The target is a CoA-binding domain-containing protein from Dekkera bruxellensis, possibly just one domain of it.

Target sequence: MPEAASLFFSRGRHYFVLGASSKEDKFGHKVLHWYIEQELPATPINPNATSKICGLPPADSLVSALTSFSDSQHSSISLSVVTPPDISYQEIKKAADSNKIFKIKSIWFQPGSYDDKVIDLCNSLGYSEDNKNLIYKGGVHFKIRSESKRLI

Starting minibinder: QSSFSSESSSSRRLEKQLEIFEKVLDEFRKDKKFSEEDESLAYMNMMSFYARRGFKLISAEELKELLEDYLDQ

The two are predicted to dock like this:
Amino acid sequence: MPEAASLFFSRGRHYFVLGASSKEDKFGHKVLHWYIEQELPATPINPNATSKICGLPPADSLVSALTSFSDSQHSSISLSVVTPPDISYQEIKKAADSNKIFKIKSIWFQPGSYDDKVIDLCNSLGYSEDNKNLIYKGGVHFKIRSESKRLI
Amino acid sequence: QSSFSSESSSSRRLEKQLEIFEKVLDEFRKDKKFSEEDESLAYMNMMSFYARRGFKLISAEELKELLEDYLDQ
């Protein structure tokens, strides 16, 4: 778990926030705002955005963000996921089917953004806790100490 | 040293810090203001802080200040 977070925040990473929102009461807004406050380079991904989100130009989809990044930047991305599980699955599946998933070096799922289908898909693509490139459930230490009360 | 090749020393410091973090979180949980989303973001913030600072220990008071700054945003 600590190794997974260290890999996620490796030097030279660019960050994608899948499910970023301009609505201040949404968690996707809080997560994107956090990246901005940390001065970490981030791209918001939201298919419904018609203007900048927190002053950043959004991408329509994960595939679109990956395509644009591939053409002009290093291919080292850490992905924060804040979409509902069905959307998380669809976006990752499309990126995998387009042969662009390899640019994503780490994935961090926020609460409510995954289910068993999403995790199984990620495992099939080489993302796992053992590979230190997949983070969900708030971390191993919280899981080990509070299996029934993980995040109370 | 690289963050991955000096694992035993770095792991011990990080484990101590996670213990402090969990105690601080327990205090915040007693307020019942702390959502699962707030805890997840606080955890991500702490982990980024350690990843970028080379896993130096901070006091419980410093950690409380960092968490409060996040929750007040």

All structures and binding effects described here are computed predictions, not experimental results.

The first variant is Glu19Arg + Glu22Asp + Leu41Lys + Gln73Asn. Binder Leu41 lies against target Phe27, Lys30 and Trp34, and binder Glu22 meets target Phe142 and forms a salt bridge with Arg145; the other two contribute little contact. The calculation strongly disfavors it and finds no reliable pose. A charge in place of leucine on that aromatic patch is a plausible cause.

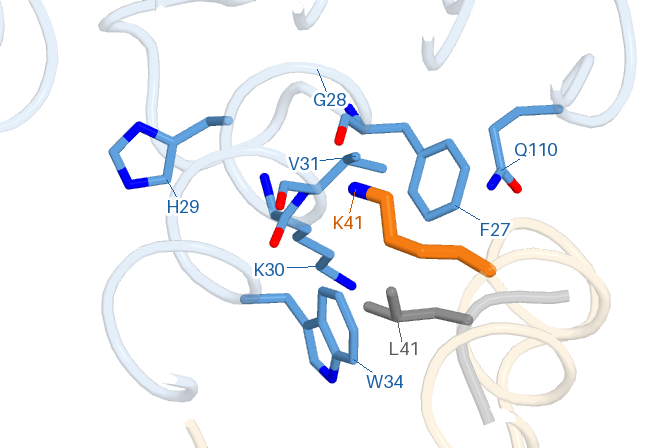
Leu41Lys, laid onto the earlier pose near target Phe27, Lys30 and Trp34, with the old side chain gray, the new one orange and target residues blue. In every panel, a dashed line is a polar contact in that particular model; only those that persist from model to model count as bonds in the text.

In Glu19Met + Glu37Asn, binder Glu19 has no lasting target contact and binder Glu37 rests on target Phe27. The ranking is essentially unchanged, so the starting design remains the incumbent. Asn37 keeps the contact, suggesting that the charge is dispensable.

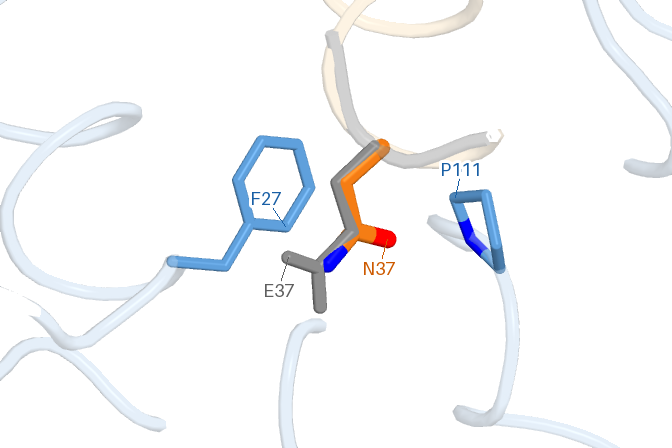
Glu37Asn beside target Phe27 and Pro111.

Glu37Arg + Met44Ile alters that same Phe27 contact and a binder methionine nestled among target Phe9, Trp34 and Trp108. It ranks far lower, with no dependable pose. Branched isoleucine may fit the aromatic pocket less well than flexible methionine, although the charge reversal could also matter.

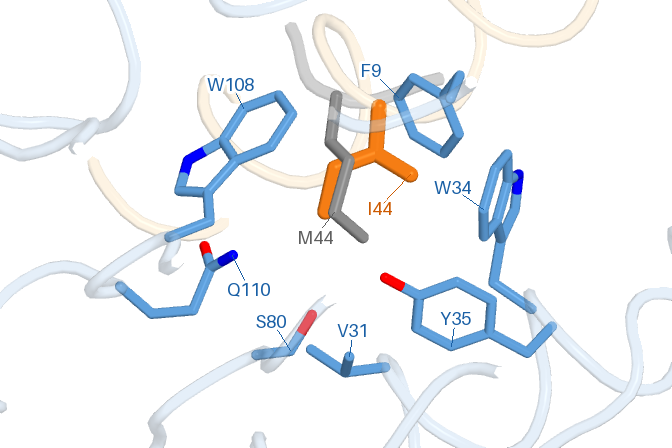
Met44Ile among target Phe9, Trp34 and Trp108.

Leu18Asp + Ser40Leu replaces a leucine touching target Pro2 and a serine that hydrogen-bonds to target Gln110 beside Pro111. This is expected to hurt badly, and the model cannot place the binder confidently. One replacement charges a nonpolar contact, while the other trades a hydroxyl for bulk; either could be responsible.

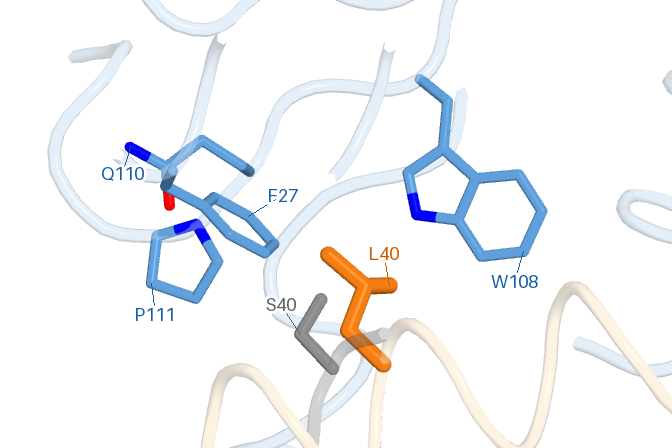
Ser40Leu near target Gln110 and Pro111.

Glu36Phe + Glu37Ile changes the binder glutamates lying on target Pro111 and Phe27, respectively. The variant falls far below the incumbent and has no trustworthy pose. This end of the binder's second helix may need polar side chains despite its nonpolar partners.

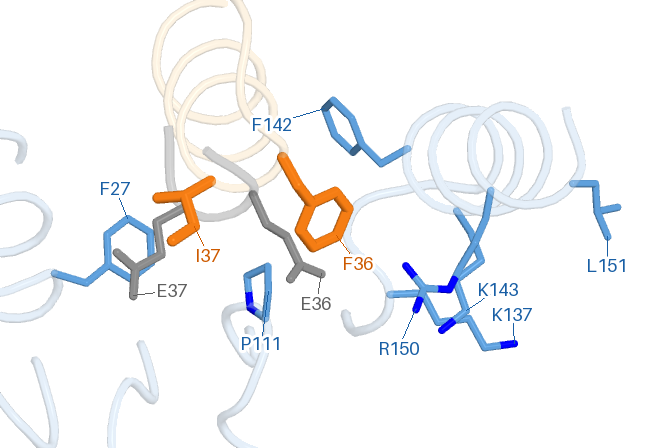
Glu36Phe + Glu37Ile with target Phe27, Pro111 and Phe142.

Glu37Asp + Tyr43Thr shortens the Phe27 contact and removes a binder ring touching target Met1, Trp108, Gly138, Gly139 and Phe142. It ranks about level, and the incumbent stays. Asp37 still meets target Phe27 and Thr43 touches target Gly139 and Val140. Binder Ala51 gains target Phe9, while binder Asp38 loses its salt bridge to target Lys30. The tyrosine seems less essential than its broad footprint implies.

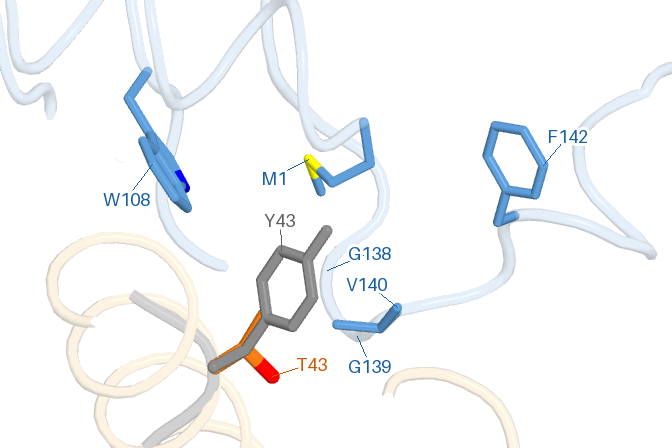
Tyr43Thr near target Trp108, Gly139, Val140 and Phe142.

Glu19Lys + Met47Ile pairs the noncontacting glutamate with a methionine resting on target Pro2 and Ala5. The calculation disfavors it. The pose shifts, Ile47 meets target Ala5 and Phe9, and binder Glu22 reaches target Ile144, while Lys19 finds no partner. These contacts do not explain the drop.

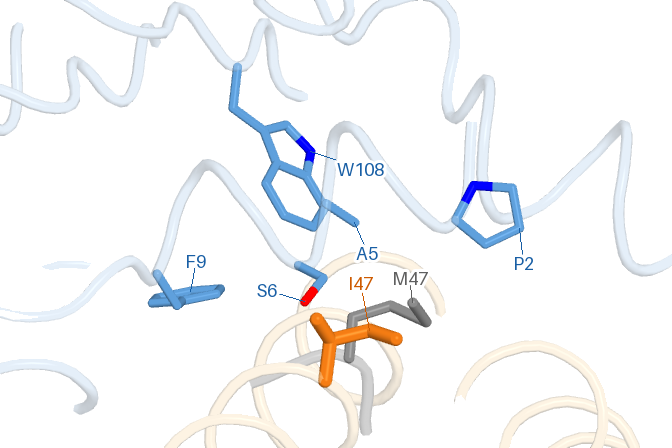
Met47Ile near target Pro2, Ala5 and Phe9.

Phe21Val + Met44Ile changes a binder ring against target Phe142 and, again, the methionine in the aromatic pocket. It ranks much lower, without a reliable pose. Two large setbacks now share Met44Ile, which implicates it without isolating it.

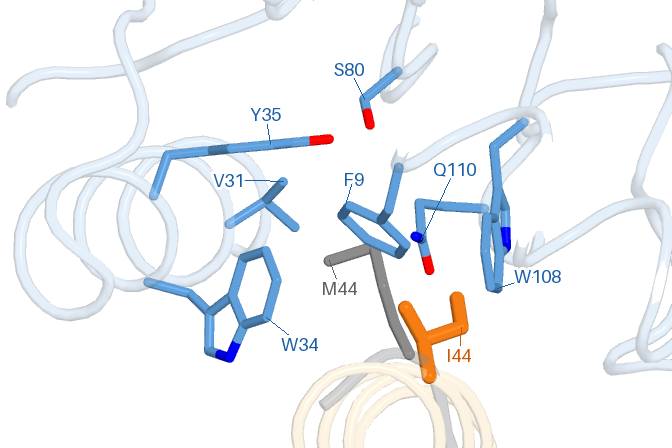
Met44Ile, laid onto the earlier pose among target Phe9, Trp34 and Trp108.

In Glu15Tyr + Glu19Asp + Glu22Tyr + Met47Ile, binder Glu15 and Glu19 have no steady partners, Glu22 holds the salt bridge to target Arg145, and Met47 touches target Pro2 and Ala5. This variant is favored and becomes the incumbent. In a shifted pose, Tyr15 covers target Pro2 and Phe142, Tyr22 lies against target Arg145, and Ile47 meets target Ala5 and Phe9. Binder Ser11 and Leu14 also pick up target Glu3. Since Met47Ile appeared in a lower-ranked variant too, the new aromatic packing is the likelier source of the gain.

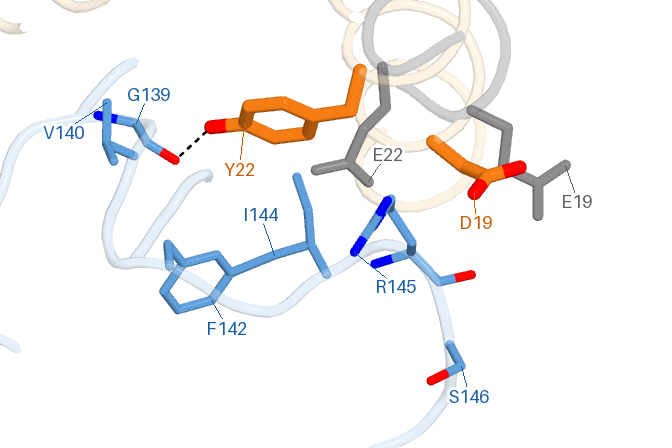
Glu22Tyr + Glu19Asp near target Phe142, Ile144 and Arg145.

Phe4Leu + Leu41Asp combines a binder loop residue lacking steady contact with the leucine on target Phe27, Lys30 and Trp34. It is heavily disfavored, and no convincing pose emerges. With both charges now tried at binder position 41, the loss of nonpolar packing looks like the common problem.

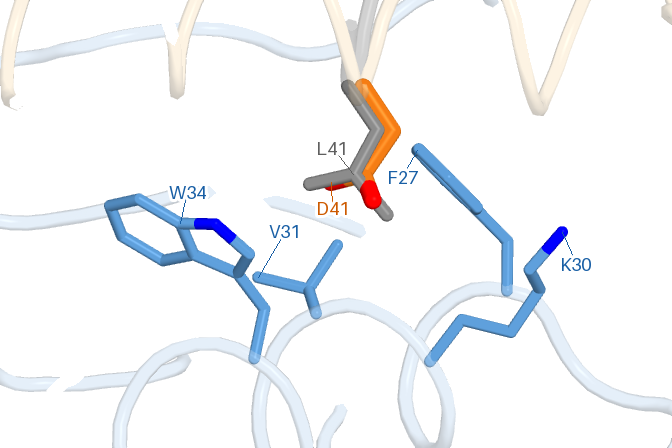
Leu41Asp, laid onto the earlier pose by target Phe27, Lys30, Val31 and Trp34.

Asp38Leu + Ser48Gln replaces the binder's salt-bridge partner for target Lys30 and a serine against target Phe9 and Trp34. It ranks lower. Leu38 makes no lasting contact, Gln48 still touches both rings, and binder Arg52 leaves target Leu40. That salt bridge was lost earlier without a net penalty, so a long polar group against the rings may be the larger cost.

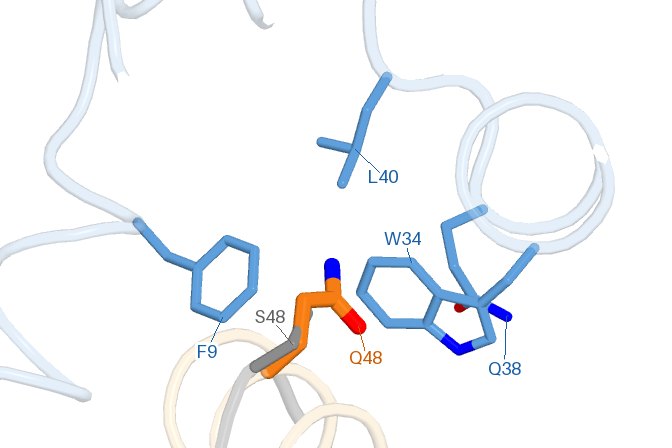
Ser48Gln beside target Phe9, Trp34, Gln38 and Leu40.

Next is Leu18Pro + Asn45Arg + Ile47Met + Phe55Tyr. In the incumbent, these residues respectively touch target Pro2, hydrogen-bond to Trp34, contact Ala5 and Phe9, and graze Ser6. The set is expected to hurt severely. The pose moves: Pro18 loses its contact, Arg45 touches target Trp34 without the hydrogen bond, Met47 returns to target Pro2, and Tyr55 meets target Ser6. Proline probably disrupts the first helix, whose Ser11 and Leu14 let go of target Glu3.

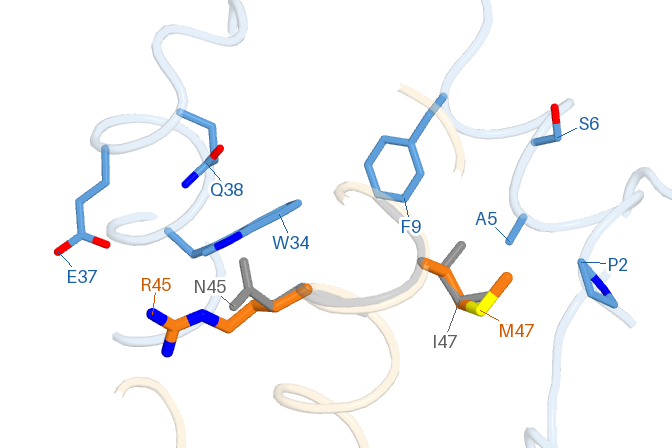
Ile47Met + Asn45Arg near target Pro2, Ala5, Phe9 and Trp34.

Leu41Val + Arg52Ser shrinks the leucine on the aromatic patch and an arginine that hydrogen-bonds to the backbone of target Gln38 and touches Leu40. It ranks far lower, with the pose left uncertain. Valine is nonpolar, so length may also matter at binder position 41, though losing the arginine could equally explain the result.

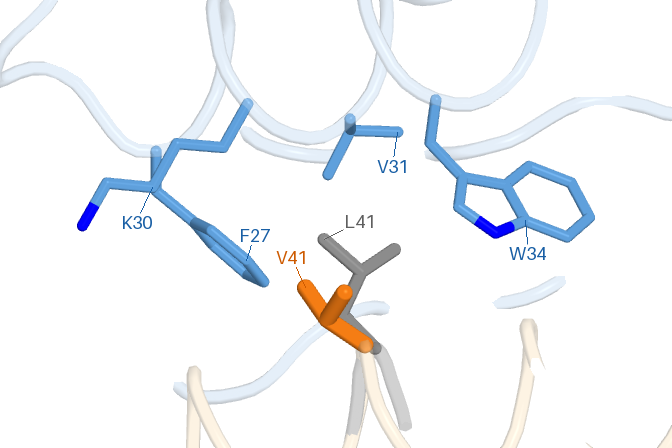
Leu41Val by target Phe27, Lys30, Val31 and Trp34.

Glu36Leu + Asn45Phe replaces the glutamate on target Pro111 and the asparagine bonded to target Trp34. The calculation strongly disfavors the pair and gives no secure pose. Both replacements remove polar groups, and phenylalanine cannot preserve the hydrogen bond.

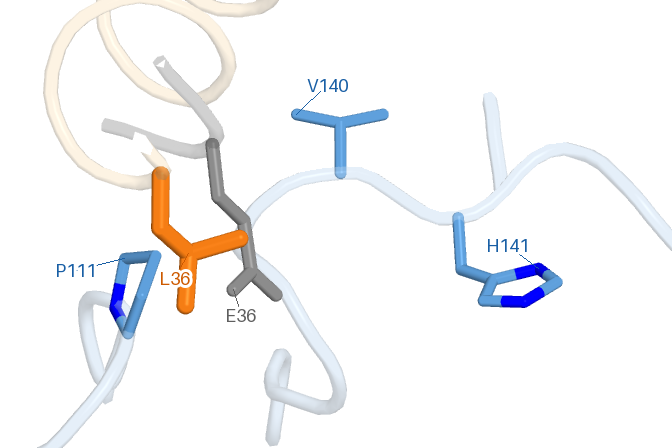
Glu36Leu near target Pro111, Val140 and His141.

Glu39Trp + Asn45Leu changes a binder glutamate without steady contact and the same hydrogen-bonding asparagine. This is expected to hurt. Binder Trp39 reaches target Phe142 and binder Met44 gains target Tyr35, but Leu45 merely leans on target Trp34 and the salt bridge to target Lys30 disappears. Extra packing apparently fails to repay the lost polar interactions.

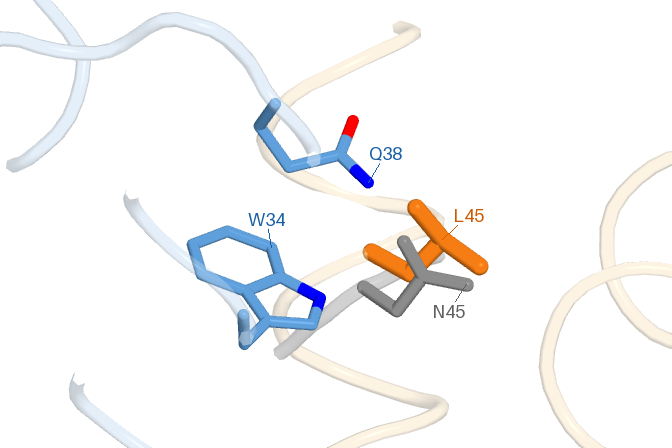
Asn45Leu beside target Trp34 and Gln38.

Leu18Val + Ser48Val changes the binder residue on target Pro2 and the one on target Phe9 and Trp34. It ranks higher and takes over as incumbent. Both valines keep those partners. Binder Met44 gains target Tyr35 and binder Asn45 adds a hydrogen bond to target Gln38, while binder Arg52 leaves target Leu40. Compact, nonpolar valine plausibly suits the rings better than serine or glutamine, though the two replacements cannot be separated.

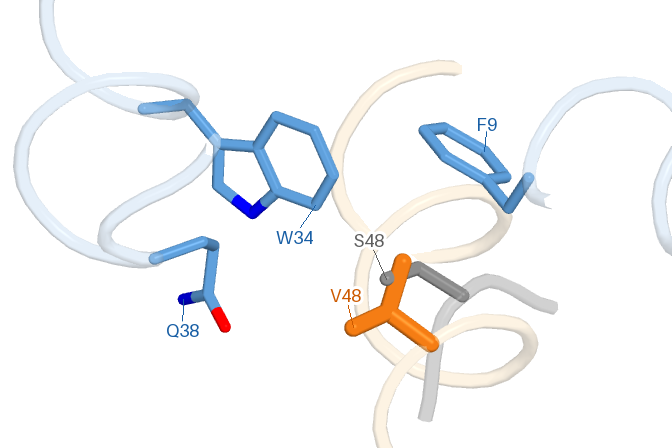
Ser48Val against target Phe9, Trp34 and Gln38.

In Asn45Thr + Phe55Ser, the binder asparagine now bonds to target Trp34 and Gln38, and the phenylalanine only brushes target Ser6. The pair is expected to help and becomes the incumbent. Thr45 keeps the bond to target Trp34, unlike arginine or leucine, and Ser55 has no steady contact. Contacts with target Tyr35 and Gln38 thin out, so the interface does not account for the gain; removing a little-used hydrophobic ring may contribute.

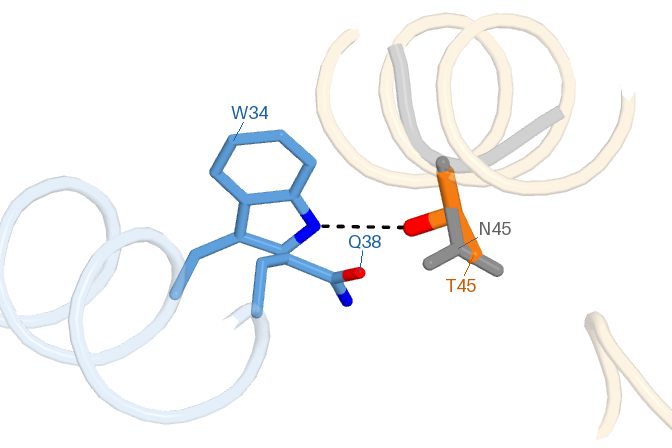
Asn45Thr beside target Trp34 and Gln38.

In Ser11Tyr + Glu39Gln + Leu41His + Ile47Ala, binder Ser11 grazes target Glu3, binder Glu39 is free, Leu41 covers target Phe27, Val31 and Trp34, and Ile47 meets target Ala5 and Phe9. The variant ranks far lower. In a displaced pose, Tyr11 touches target Glu3, Gln39 reaches target Val140 and Ala47 keeps its partners. However, His41 hardly reaches target Trp34 and binder Met44 loses target Phe9, so a loosened hydrophobic center is the likely cause.

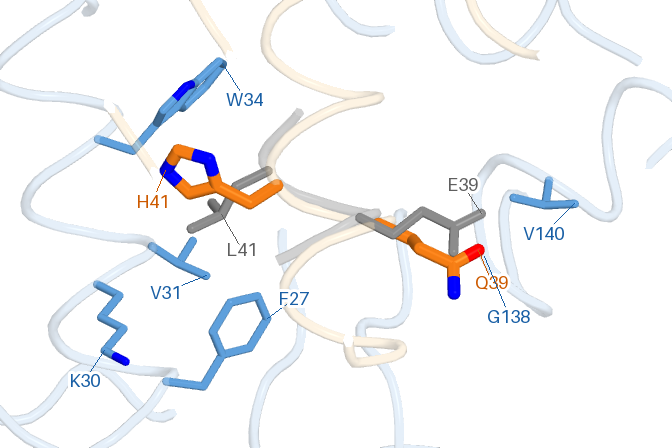
Leu41His + Glu39Gln with target Phe27, Val31, Trp34 and Val140.

The best design carries Glu15Tyr + Leu18Val + Glu19Asp + Glu22Tyr + Asn45Thr + Met47Ile + Ser48Val + Phe55Ser. It ranks far above the start, with a confidently predicted interface.

Final sequence: QSSFSSESSSSRRLYKQVDIFYKVLDEFRKDKKFSEEDESLAYMTMIVFYARRGSKLISAEELKELLEDYLDQ

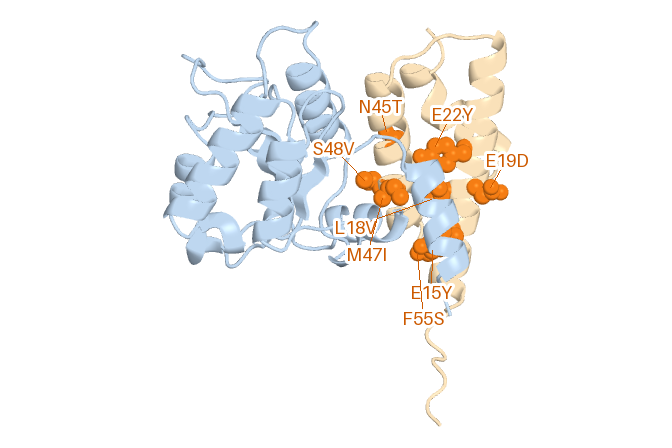
The final complex, with the target pale blue, the binder pale orange and side chains that differ from the start as orange spheres.

The predictions favor a binder whose second helix covers target Phe9, Phe27, Trp34 and Trp108 with well-fitted nonpolar side chains: leucine at binder position 41, methionine at 44 and compact valine at 48, with isoleucine accommodated at 47. Around these, they favor small hydrogen-bonding residues, binder Ser40 for target Gln110 and binder Thr45 for target Trp34, with binder Arg52 reaching the target Gln38 backbone. On the first helix, binder Leu14, Tyr15 and Val18 cover target Pro2, and binder Tyr22 ends up against target His141.

Because replacements always came in groups, the cautions are inferences. The predictions argue against charged, polar or shorter residues at binder position 41, isoleucine at 44, aspartate or proline at 18, and large hydrophobic groups at 36, 40 or 45. Position 37 appears to prefer an acid or amide to arginine or isoleucine, while the starting salt bridges to target Lys30 and Arg145 seem expendable.